The target is a 2'-5' RNA ligase from Clostridium: MKYAIELYFDKETEEKILKLAKGIARERISEKYLEWKTRPHITIAIFNDIDIEKCDKLLKEIAKDTKSFPALLSSIGVFNNTRTVYLAPVVCGELIALHKNIHETFAFCDHSGWEYYTAGQWVPHCAVMLGSEDKESASVEATKYVIENYEVFPNSRYEEIGFVEVVMPVKEIKPHKLSISM

The starting design is a 71-residue minibinder: MKTILDLFIDLLEKGKDVQILQNKETGKLVVVVFNSIYMDDGDSVTYRYDHYYFEDGELKKETVEYTFDLK

A model of the two together, with the target as the first chain:
């Protein structure tokens, strides 16, 4: 069973990103993203089989000790091999520190086959369209749609983190709020 | 190559992972090609990107690096 740690945004940002994915589907470009019933997110790590009760407790402690921080989603990207279209965050020290803390805390977990999420290989991204086998042009069409319909919002923040079970539809385990206090 | 979007499409067809960034002050688009990630023995991580943009009708390239301490 595959489990992912997902970093989530403030509610307004989440709604705006989901609106983009719904628009891509409405334009008949791709519906795959919506079929997963996932929340907009940045994946920090993926593991094969975990002790979910133990791991969720550890993640709760990380969330408690991590202040919410800005989530400037400044660019639009495409991974050529998966044809995934995504919004890319400005990489900042807080994001890198969180990524490091998570991978150190969960070093005992099996991440075989998911090395692209490890330090030195991780390219943070928030998917808005998952790859399509039907049309070679879908990633270009989705990119054009996002250029025309997305505006960067300076008030975007990371506010939650949680495990999901990577199944269709995605099974959210228990999101934890990041700390608000200064 | 007539526009930054044309460059974006061309680089995708050549097998690159590509991003588009818009400068809100000028409205100009920049194509960003992932270059590499470098780790300095657990002390730091560096993200390296190639930025492409038009300036005075001429295509320019600039390599940009971001380094973060891990200690």
């Amino acid at each position: 069973m595959k489990y992912a740690i997902e970093l989530y945004f403030d509610k307004e940002t989440e709604e705006k990103i989901l609106k983009l994915a719904k628009g891509i589907a409405r334009e008949r470009i791709s519906e795959k993203y919506l079929e997963w019933k996932t929340r907009p997110h940045i994946t920090i790590a993926i593991f094969n089989d975990i002790d979910i009760e133990k791991c969720d407790k550890l993640l709760k402690e990380i969330a408690k000790d991590t202040k919410s921080f800005p989530a400037l989603l400044s660019s639009i990207g495409v991974f050529n091999n998966t044809r995934t279209v995504y919004l890319a965050p400005v990489v900042c020290g807080e994001l890198i520190a969180l990524h490091k803390n998570i991978h150190e805390t969960f070093a005992f977990c099996d991440h075989s086959g998911w090395e692209y999420y490890t330090a030195g290989q991780w390219v943070p991204h928030c998917a808005v369209m998952l790859g399509s086998e039907d049309k070679e042009s879908a990633s270009v069409e989705a990119t054009k749609y996002v250029i025309e319909n997305y505006e960067v919002f300076p008030n975007s923040r990371y506010e939650e983190i949680g495990f999901v079970e990577v199944v269709m539809p995605v099974k959210e385990i228990k999101p934890h709020k990041l700390s608000i206090s200064m | 190559m007539k526009t930054i979007l044309d460059l974006f499409i061309d680089l995708l067809e050549k097998g690159k992972d590509v991003q588009i960034l818009q400068n809100k002050e000028t409205g100009k688009l920049v194509v960003v090609v992932f270059n590499s990630i470098y780790m300095d023995d657990g002390d730091s991580v560096t993200y390296r990107y190639d930025h492409y943009y038009f300036e005075d009708g001429e295509l320019k390239k600039e390599t940009v690096e971001y380094t973060f301490d891990l200690k």

The site centers on the target strand from Ser74 to Phe79, which pairs with the binder's first strand. On one side, the binder's helix meets the target helix bearing Val140, Thr143, Lys144 and Ile147. On the other, its remaining strands cover target residues Val91 to Lys100 and the loop from Ala119 to Pro124.

All structures and effects here come from computer prediction, not from measurement. Each trial mutates the parent sequence, meaning the best binder so far, and is compared with it.

Problem 1. What follows from changing isoleucine 20, in the binder's first strand, to tryptophan?

Solution. Computed binding goes down sharply. Ile20 makes a backbone hydrogen bond with target Ile76 and rests against target Ile147. Tryptophan keeps both and adds packing against Ile76, so lost contacts do not explain the result. The large ring may fit poorly between the target's strand and helix.

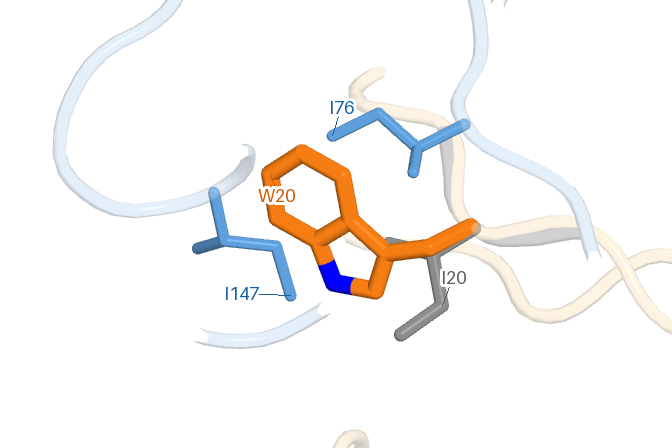
Isoleucine 20 (old side chain, gray) to tryptophan (new side chain, orange), with target Ile76 and Ile147 (blue). Dashes in these pictures mark polar contacts in a single prediction; the discussion ignores those that don't recur across predictions.

Problem 2. How does the binder fare with glutamine 19 to isoleucine in the first strand and leucine 70 to phenylalanine near the C-terminus?

Solution. The pair is predicted to impair binding greatly. Gln19 hydrogen-bonds to target Ser75 and Tyr86, whereas nonpolar isoleucine retains only the contact with Gly77. Phe70 touches target Ile96 and Lys100 but lacks leucine's backbone hydrogen bond to Lys100. Binder Leu21 also leaves target Ser74. The missing hydrogen bonds are a plausible cause, though neither mutation can be blamed separately.

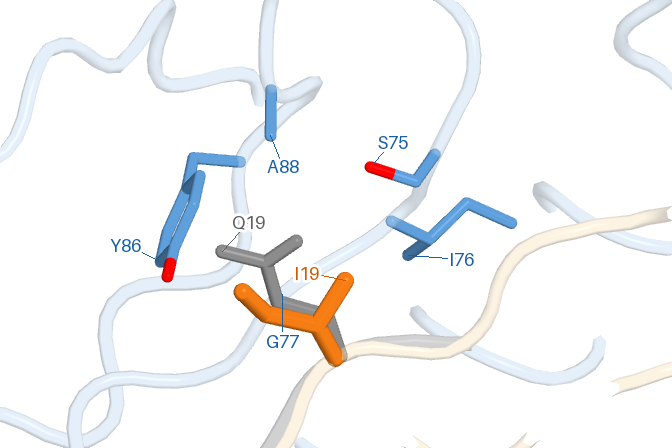
Glutamine 19 to isoleucine, with target Ser75, Gly77 and Tyr86.

Problem 3. What is the effect of leucine 5 to tryptophan in the helix, together with glutamine 22 to arginine in the first strand?

Solution. The modelled interaction gets stronger, and this becomes the parent sequence. Leu5 meets only target Lys144, while tryptophan spreads across Thr143, Lys144 and Ile147. Arg22 grazes target Ile147, where glutamine had no lasting contact. Binder Leu29 also reaches Ile147, and binder Leu21 loses target Ser74. Broader coverage of the target helix probably helps, but the trial does not apportion the gain.

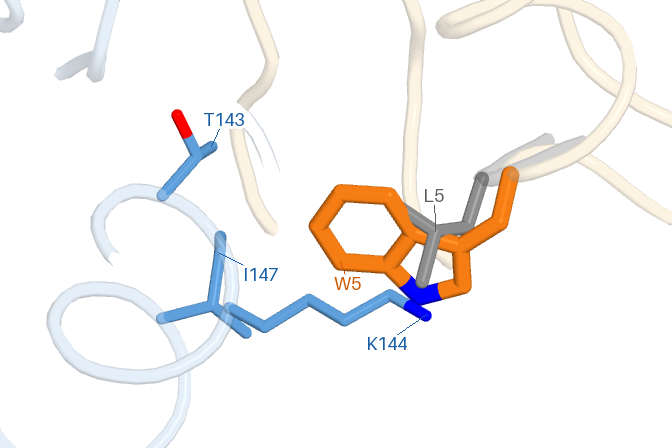
Leucine 5 to tryptophan, with target Thr143, Lys144 and Ile147.

Problem 4. What happens when the first strand carries glutamine 19 to glutamate?

Solution. The mutation is predicted to be harmless, with no clear gain, so the parent sequence stays. Glutamate preserves the hydrogen bonds to target Ser75 and Tyr86 and the contact with Gly77, adding packing against Ile76 and Tyr86. Its similar length and ability to accept hydrogen bonds probably let it substitute despite its charge.

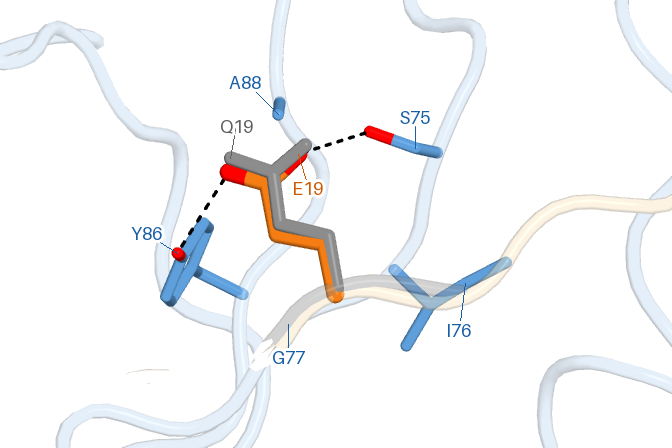
Glutamine 19 to glutamate, with target Ser75, Ile76, Gly77 and Tyr86.

Problem 5. In the third strand, what does tyrosine 47 to histidine do?

Solution. It is computed to be unfavorable. Tyr47 lies against target Val91 and Ile96 and hydrogen-bonds to the backbone of target Trp122. Histidine keeps only Val91, apparently lacking the reach for the rest. Although binder Leu70 picks up Ile96, binder Phe34, Ile37 and Met39 lose target Val123, Gln121 and Gly120, respectively, suggesting that tyrosine steadies this whole region.

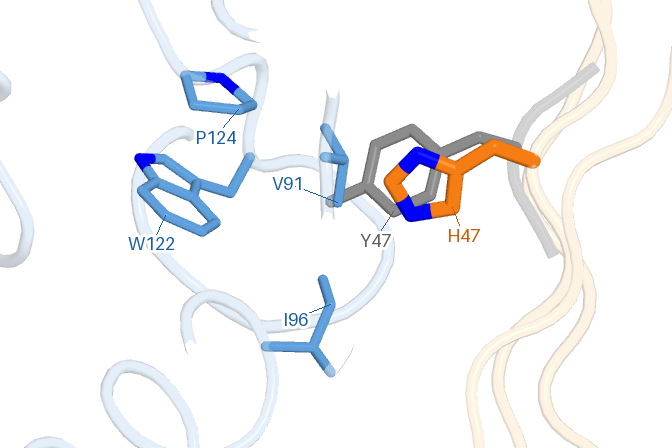
Tyrosine 47 to histidine, with target Val91, Ile96 and Trp122.

Problem 6. What comes of pairing glutamine 19 to arginine with leucine 70 to alanine?

Solution. Computed binding goes down. Arginine lies along target Ile76, Gly77, Tyr86 and Ala88 and still hydrogen-bonds to Tyr86, but no longer to Ser75. Ala70 touches target Ile96, giving up leucine's packing and backbone hydrogen bond with Lys100. Either mutation could be responsible; as in trial 2, the bonds to Ser75 and Lys100 disappear together.

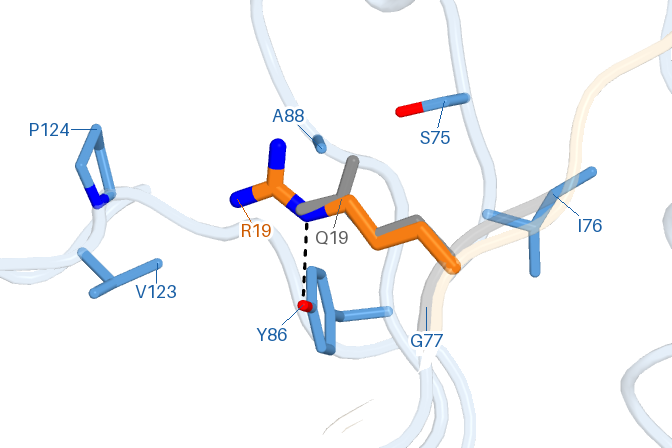
Glutamine 19 to arginine, with target Ser75, Ile76, Gly77, Tyr86 and Ala88.

Problem 7. With Trp5 and Arg22 now in the parent sequence, how does isoleucine 20 to tryptophan fare?

Solution. The modelled interaction gets much weaker. Trp20 keeps the backbone bond to target Ile76 and the contact with Ile147, and also reaches Thr143. Meanwhile binder Trp5 loses Thr143, binder Leu29 loses Ile147, and binder Gln19 loses its bond to target Ser75. The ring seems to crowd its neighbors, and excess bulk would fit the result in both backgrounds.

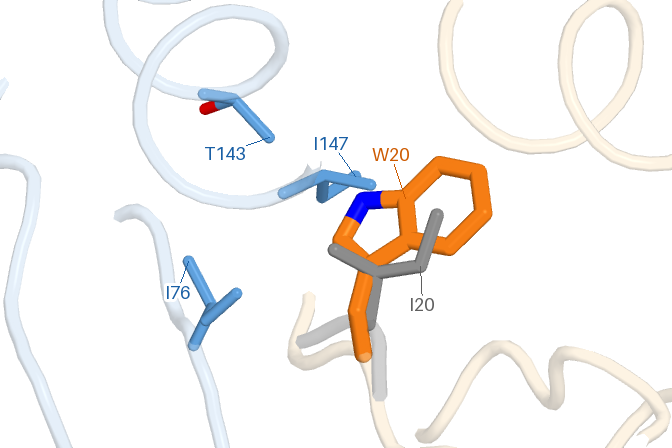
Isoleucine 20 to tryptophan, with target Ile76, Thr143 and Ile147.

Problem 8. What results from phenylalanine 68 to glutamine in the fourth strand?

Solution. This is predicted to be very harmful. Phe68 covers target Val91, Cys92, Gly93 and Ile96. Glutamine stays against Cys92 and Gly93 and hydrogen-bonds to the Val91 backbone, but loses the packing with Val91 and Ile96. Binder Phe34 and Met39 also let go of the target loop. A new hydrogen bond appears to be a poor trade for an aromatic ring on this largely nonpolar patch.

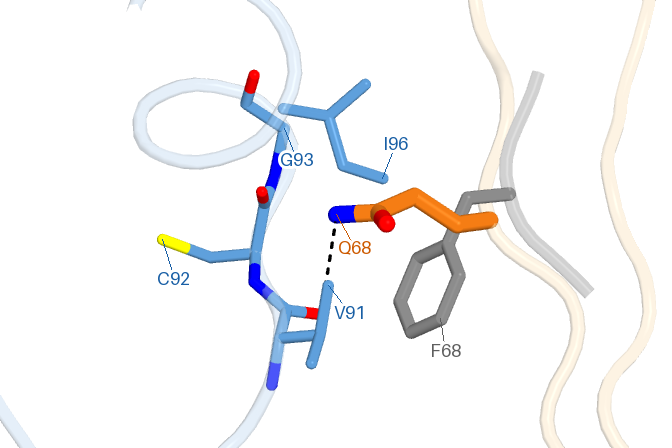
Phenylalanine 68 to glutamine, with target Val91, Cys92, Gly93 and Ile96 and the old binder superimposed on the new pose.

Problem 9. How does the third strand respond to tyrosine 47 to asparagine?

Solution. The mutation is predicted to impair binding. Asparagine makes no persistent target contact, forfeiting Val91, Ile96 and the bond to the Trp122 backbone. Binder Phe34, Ile37 and Met39 lose the same loop contacts as with histidine. Both replacements suggest that hydrogen-bonding ability is insufficient without tyrosine's length and nonpolar surface.

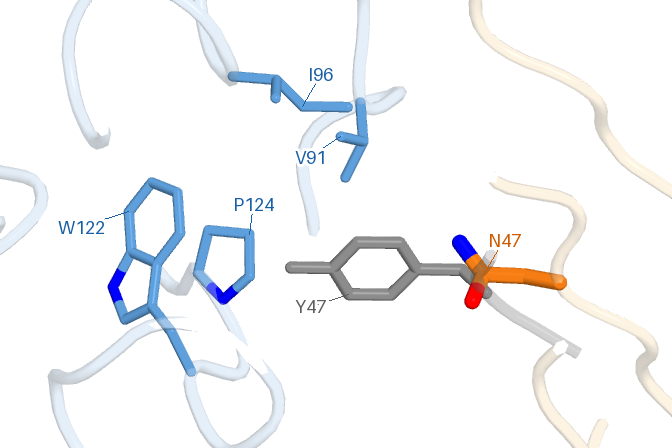
Tyrosine 47 to asparagine, with target Val91, Ile96 and Trp122.

Problem 10. What does tryptophan 5 to glutamine do in the helix?

Solution. Computed binding falls steeply. Glutamine holds none of tryptophan's contacts with target Thr143, Lys144 and Ile147, although binder Leu12 gains packing against target Asn80. This single mutation shows that position 5 matters in the model, probably because a broad ring can cover both Ile147 and the nonpolar stem of Lys144.

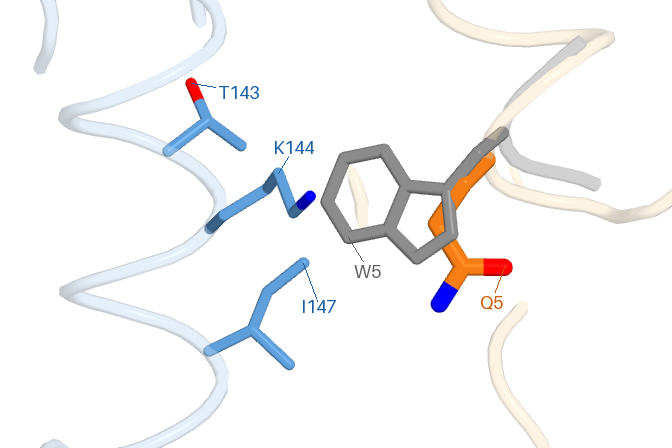
Tryptophan 5 to glutamine, with target Thr143, Lys144 and Ile147.

Problem 11. In the loop before the first strand, what is the effect of aspartate 17 to asparagine?

Solution. Computed binding is essentially unchanged, and the parent sequence is kept. Both residues sit against target Phe79 and hydrogen-bond to the backbone of target Asn80. Their shapes are nearly identical, so the negative charge seems dispensable.

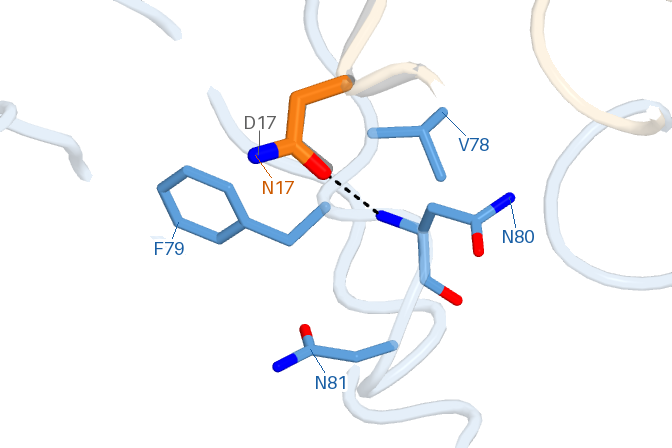
Aspartate 17 to asparagine, with target Phe79 and Asn80.

Problem 12. What follows from phenylalanine 8 to valine in the helix?

Solution. The change is computed to be strongly unfavorable. Phe8 bridges Val78 on the target strand and Thr143 on the target helix. Valine holds neither, and binder Ile9 loses target Val140. Although hydrophobic, valine is probably too short, and it also suits helices less well.

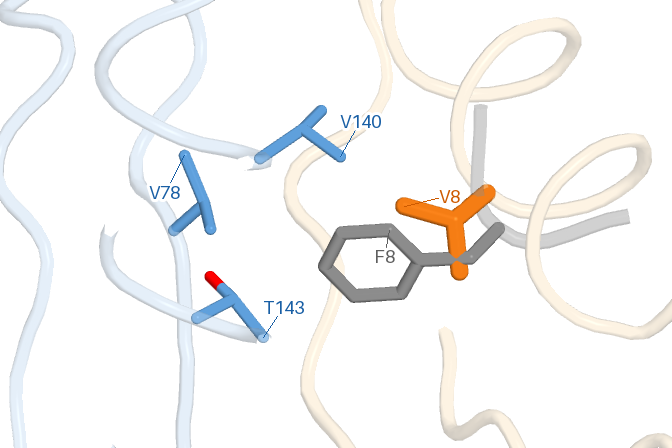
Phenylalanine 8 to valine, with target Val78, Val140 and Thr143.

Problem 13. What happens with phenylalanine 8 to proline in the helix and isoleucine 37 to proline in the second strand?

Solution. The modelled interaction gets far weaker. Pro8 loses target Val78 and Thr143. Pro37 keeps target Gly120 and Gln121 while exchanging Trp122 for Val123. Binder Tyr47 gains target Pro124, but binder Trp5 loses Thr143 and Lys144, and binder Gln19 loses its Ser75 bond. Proline lacks a backbone NH and may distort either element. Given trial 12, removing Phe8 could suffice, leaving the effect of Pro37 unknown.

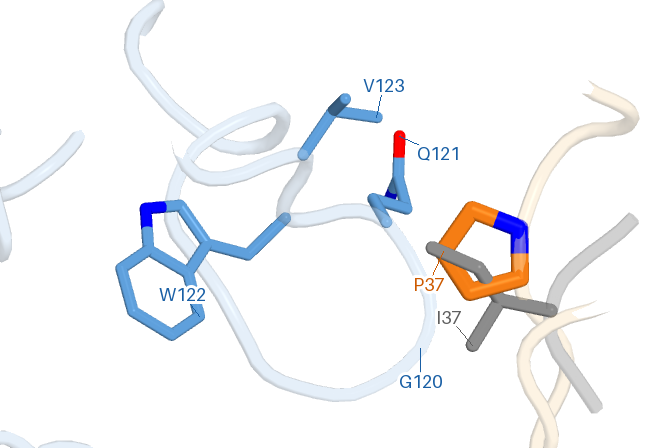
Isoleucine 37 to proline, with target Gly120, Gln121, Trp122 and Val123.

Problem 14. In the second strand, what comes of phenylalanine 34 to leucine?

Solution. It is predicted to improve binding and is carried into the parent sequence. Both side chains rest against target Val123, so the contacts do not account for the gain. The smaller, more flexible leucine may simply fit there more easily.

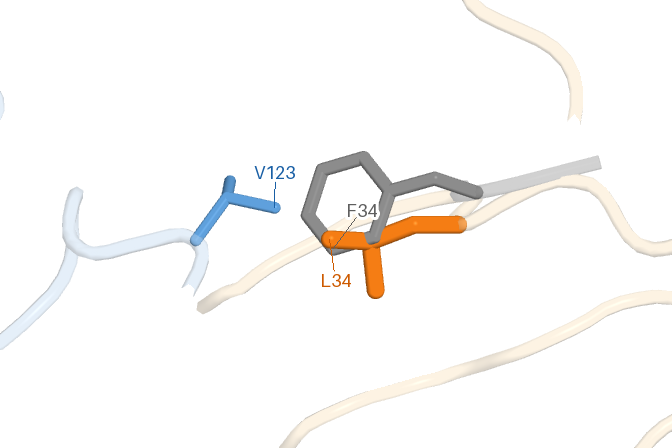
Phenylalanine 34 to leucine, with target Val123.

Problem 15. How does the binder fare with leucine 12 to lysine in the helix and arginine 22 to isoleucine in the first strand?

Solution. The combination is predicted to be harmful. Lys12 keeps leucine's contact with target Val78 and backbone bond to Asn80, adding packing against Val140 and hydrogen bonds to Asn80 and Ser139. Ile22 trades a slight touch on target Ile147 for packing against Ile76 and backbone pairing with Ser74. However, binder Ile20 loses Ile147, binder Leu21 loses Ser75, and binder Gln19 touches Ser75 without its hydrogen bond. These losses, or a charge placed among nonpolar residues, may outweigh the gains; neither mutation is isolated.

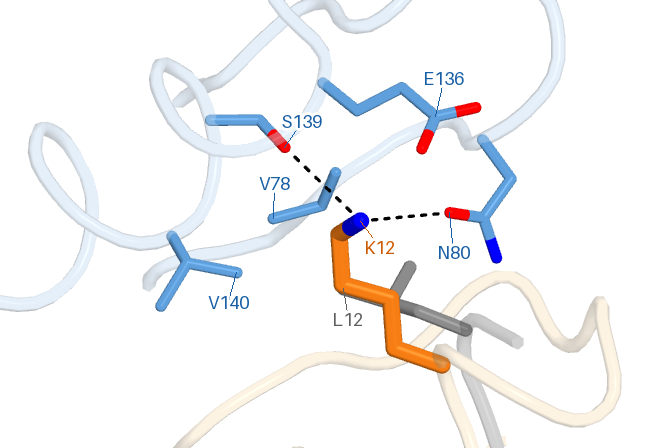
Leucine 12 to lysine, with target Val78, Asn80, Ser139 and Val140.

The best design overall comes from trial 14 and combines leucine 5 to tryptophan, glutamine 22 to arginine and phenylalanine 34 to leucine. Its modelled interface is confident, and it is predicted to bind much better than the starting design.

Its sequence is: MKTIWDLFIDLLEKGKDVQILRNKETGKLVVVVLNSIYMDDGDSVTYRYDHYYFEDGELKKETVEYTFDLK

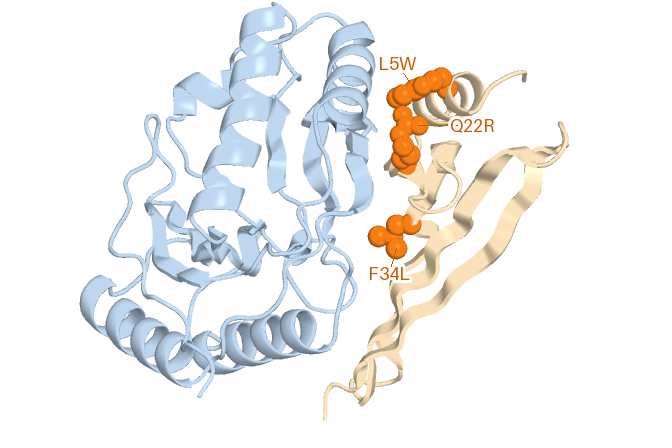
The whole final complex, with the target pale blue, the binder pale orange and side chains that differ from the start as orange spheres.

The predictions favor a binder whose Val18 and Ile20 pair with the backbone of target Val78 and Ile76, with large aromatic side chains on either side. Binder Trp5 and Phe8 cover the target helix and Val78, while binder Tyr47 and Phe68 cover target Val91 and Ile96, the tyrosine also bonding to the Trp122 backbone. Binder position 19 suits glutamine or glutamate, which reach target Ser75 and Tyr86, and position 17 takes aspartate or asparagine. Leucine is preferred to phenylalanine at 34. Keeping binder Leu12 and Leu70 is prudent, though they were changed only alongside other mutations.

The predictions disfavor tryptophan at 20 and smaller or more polar replacements for the aromatics at 5, 8, 47 and 68. They also caution against adding contacts at the expense of those that neighboring residues already make.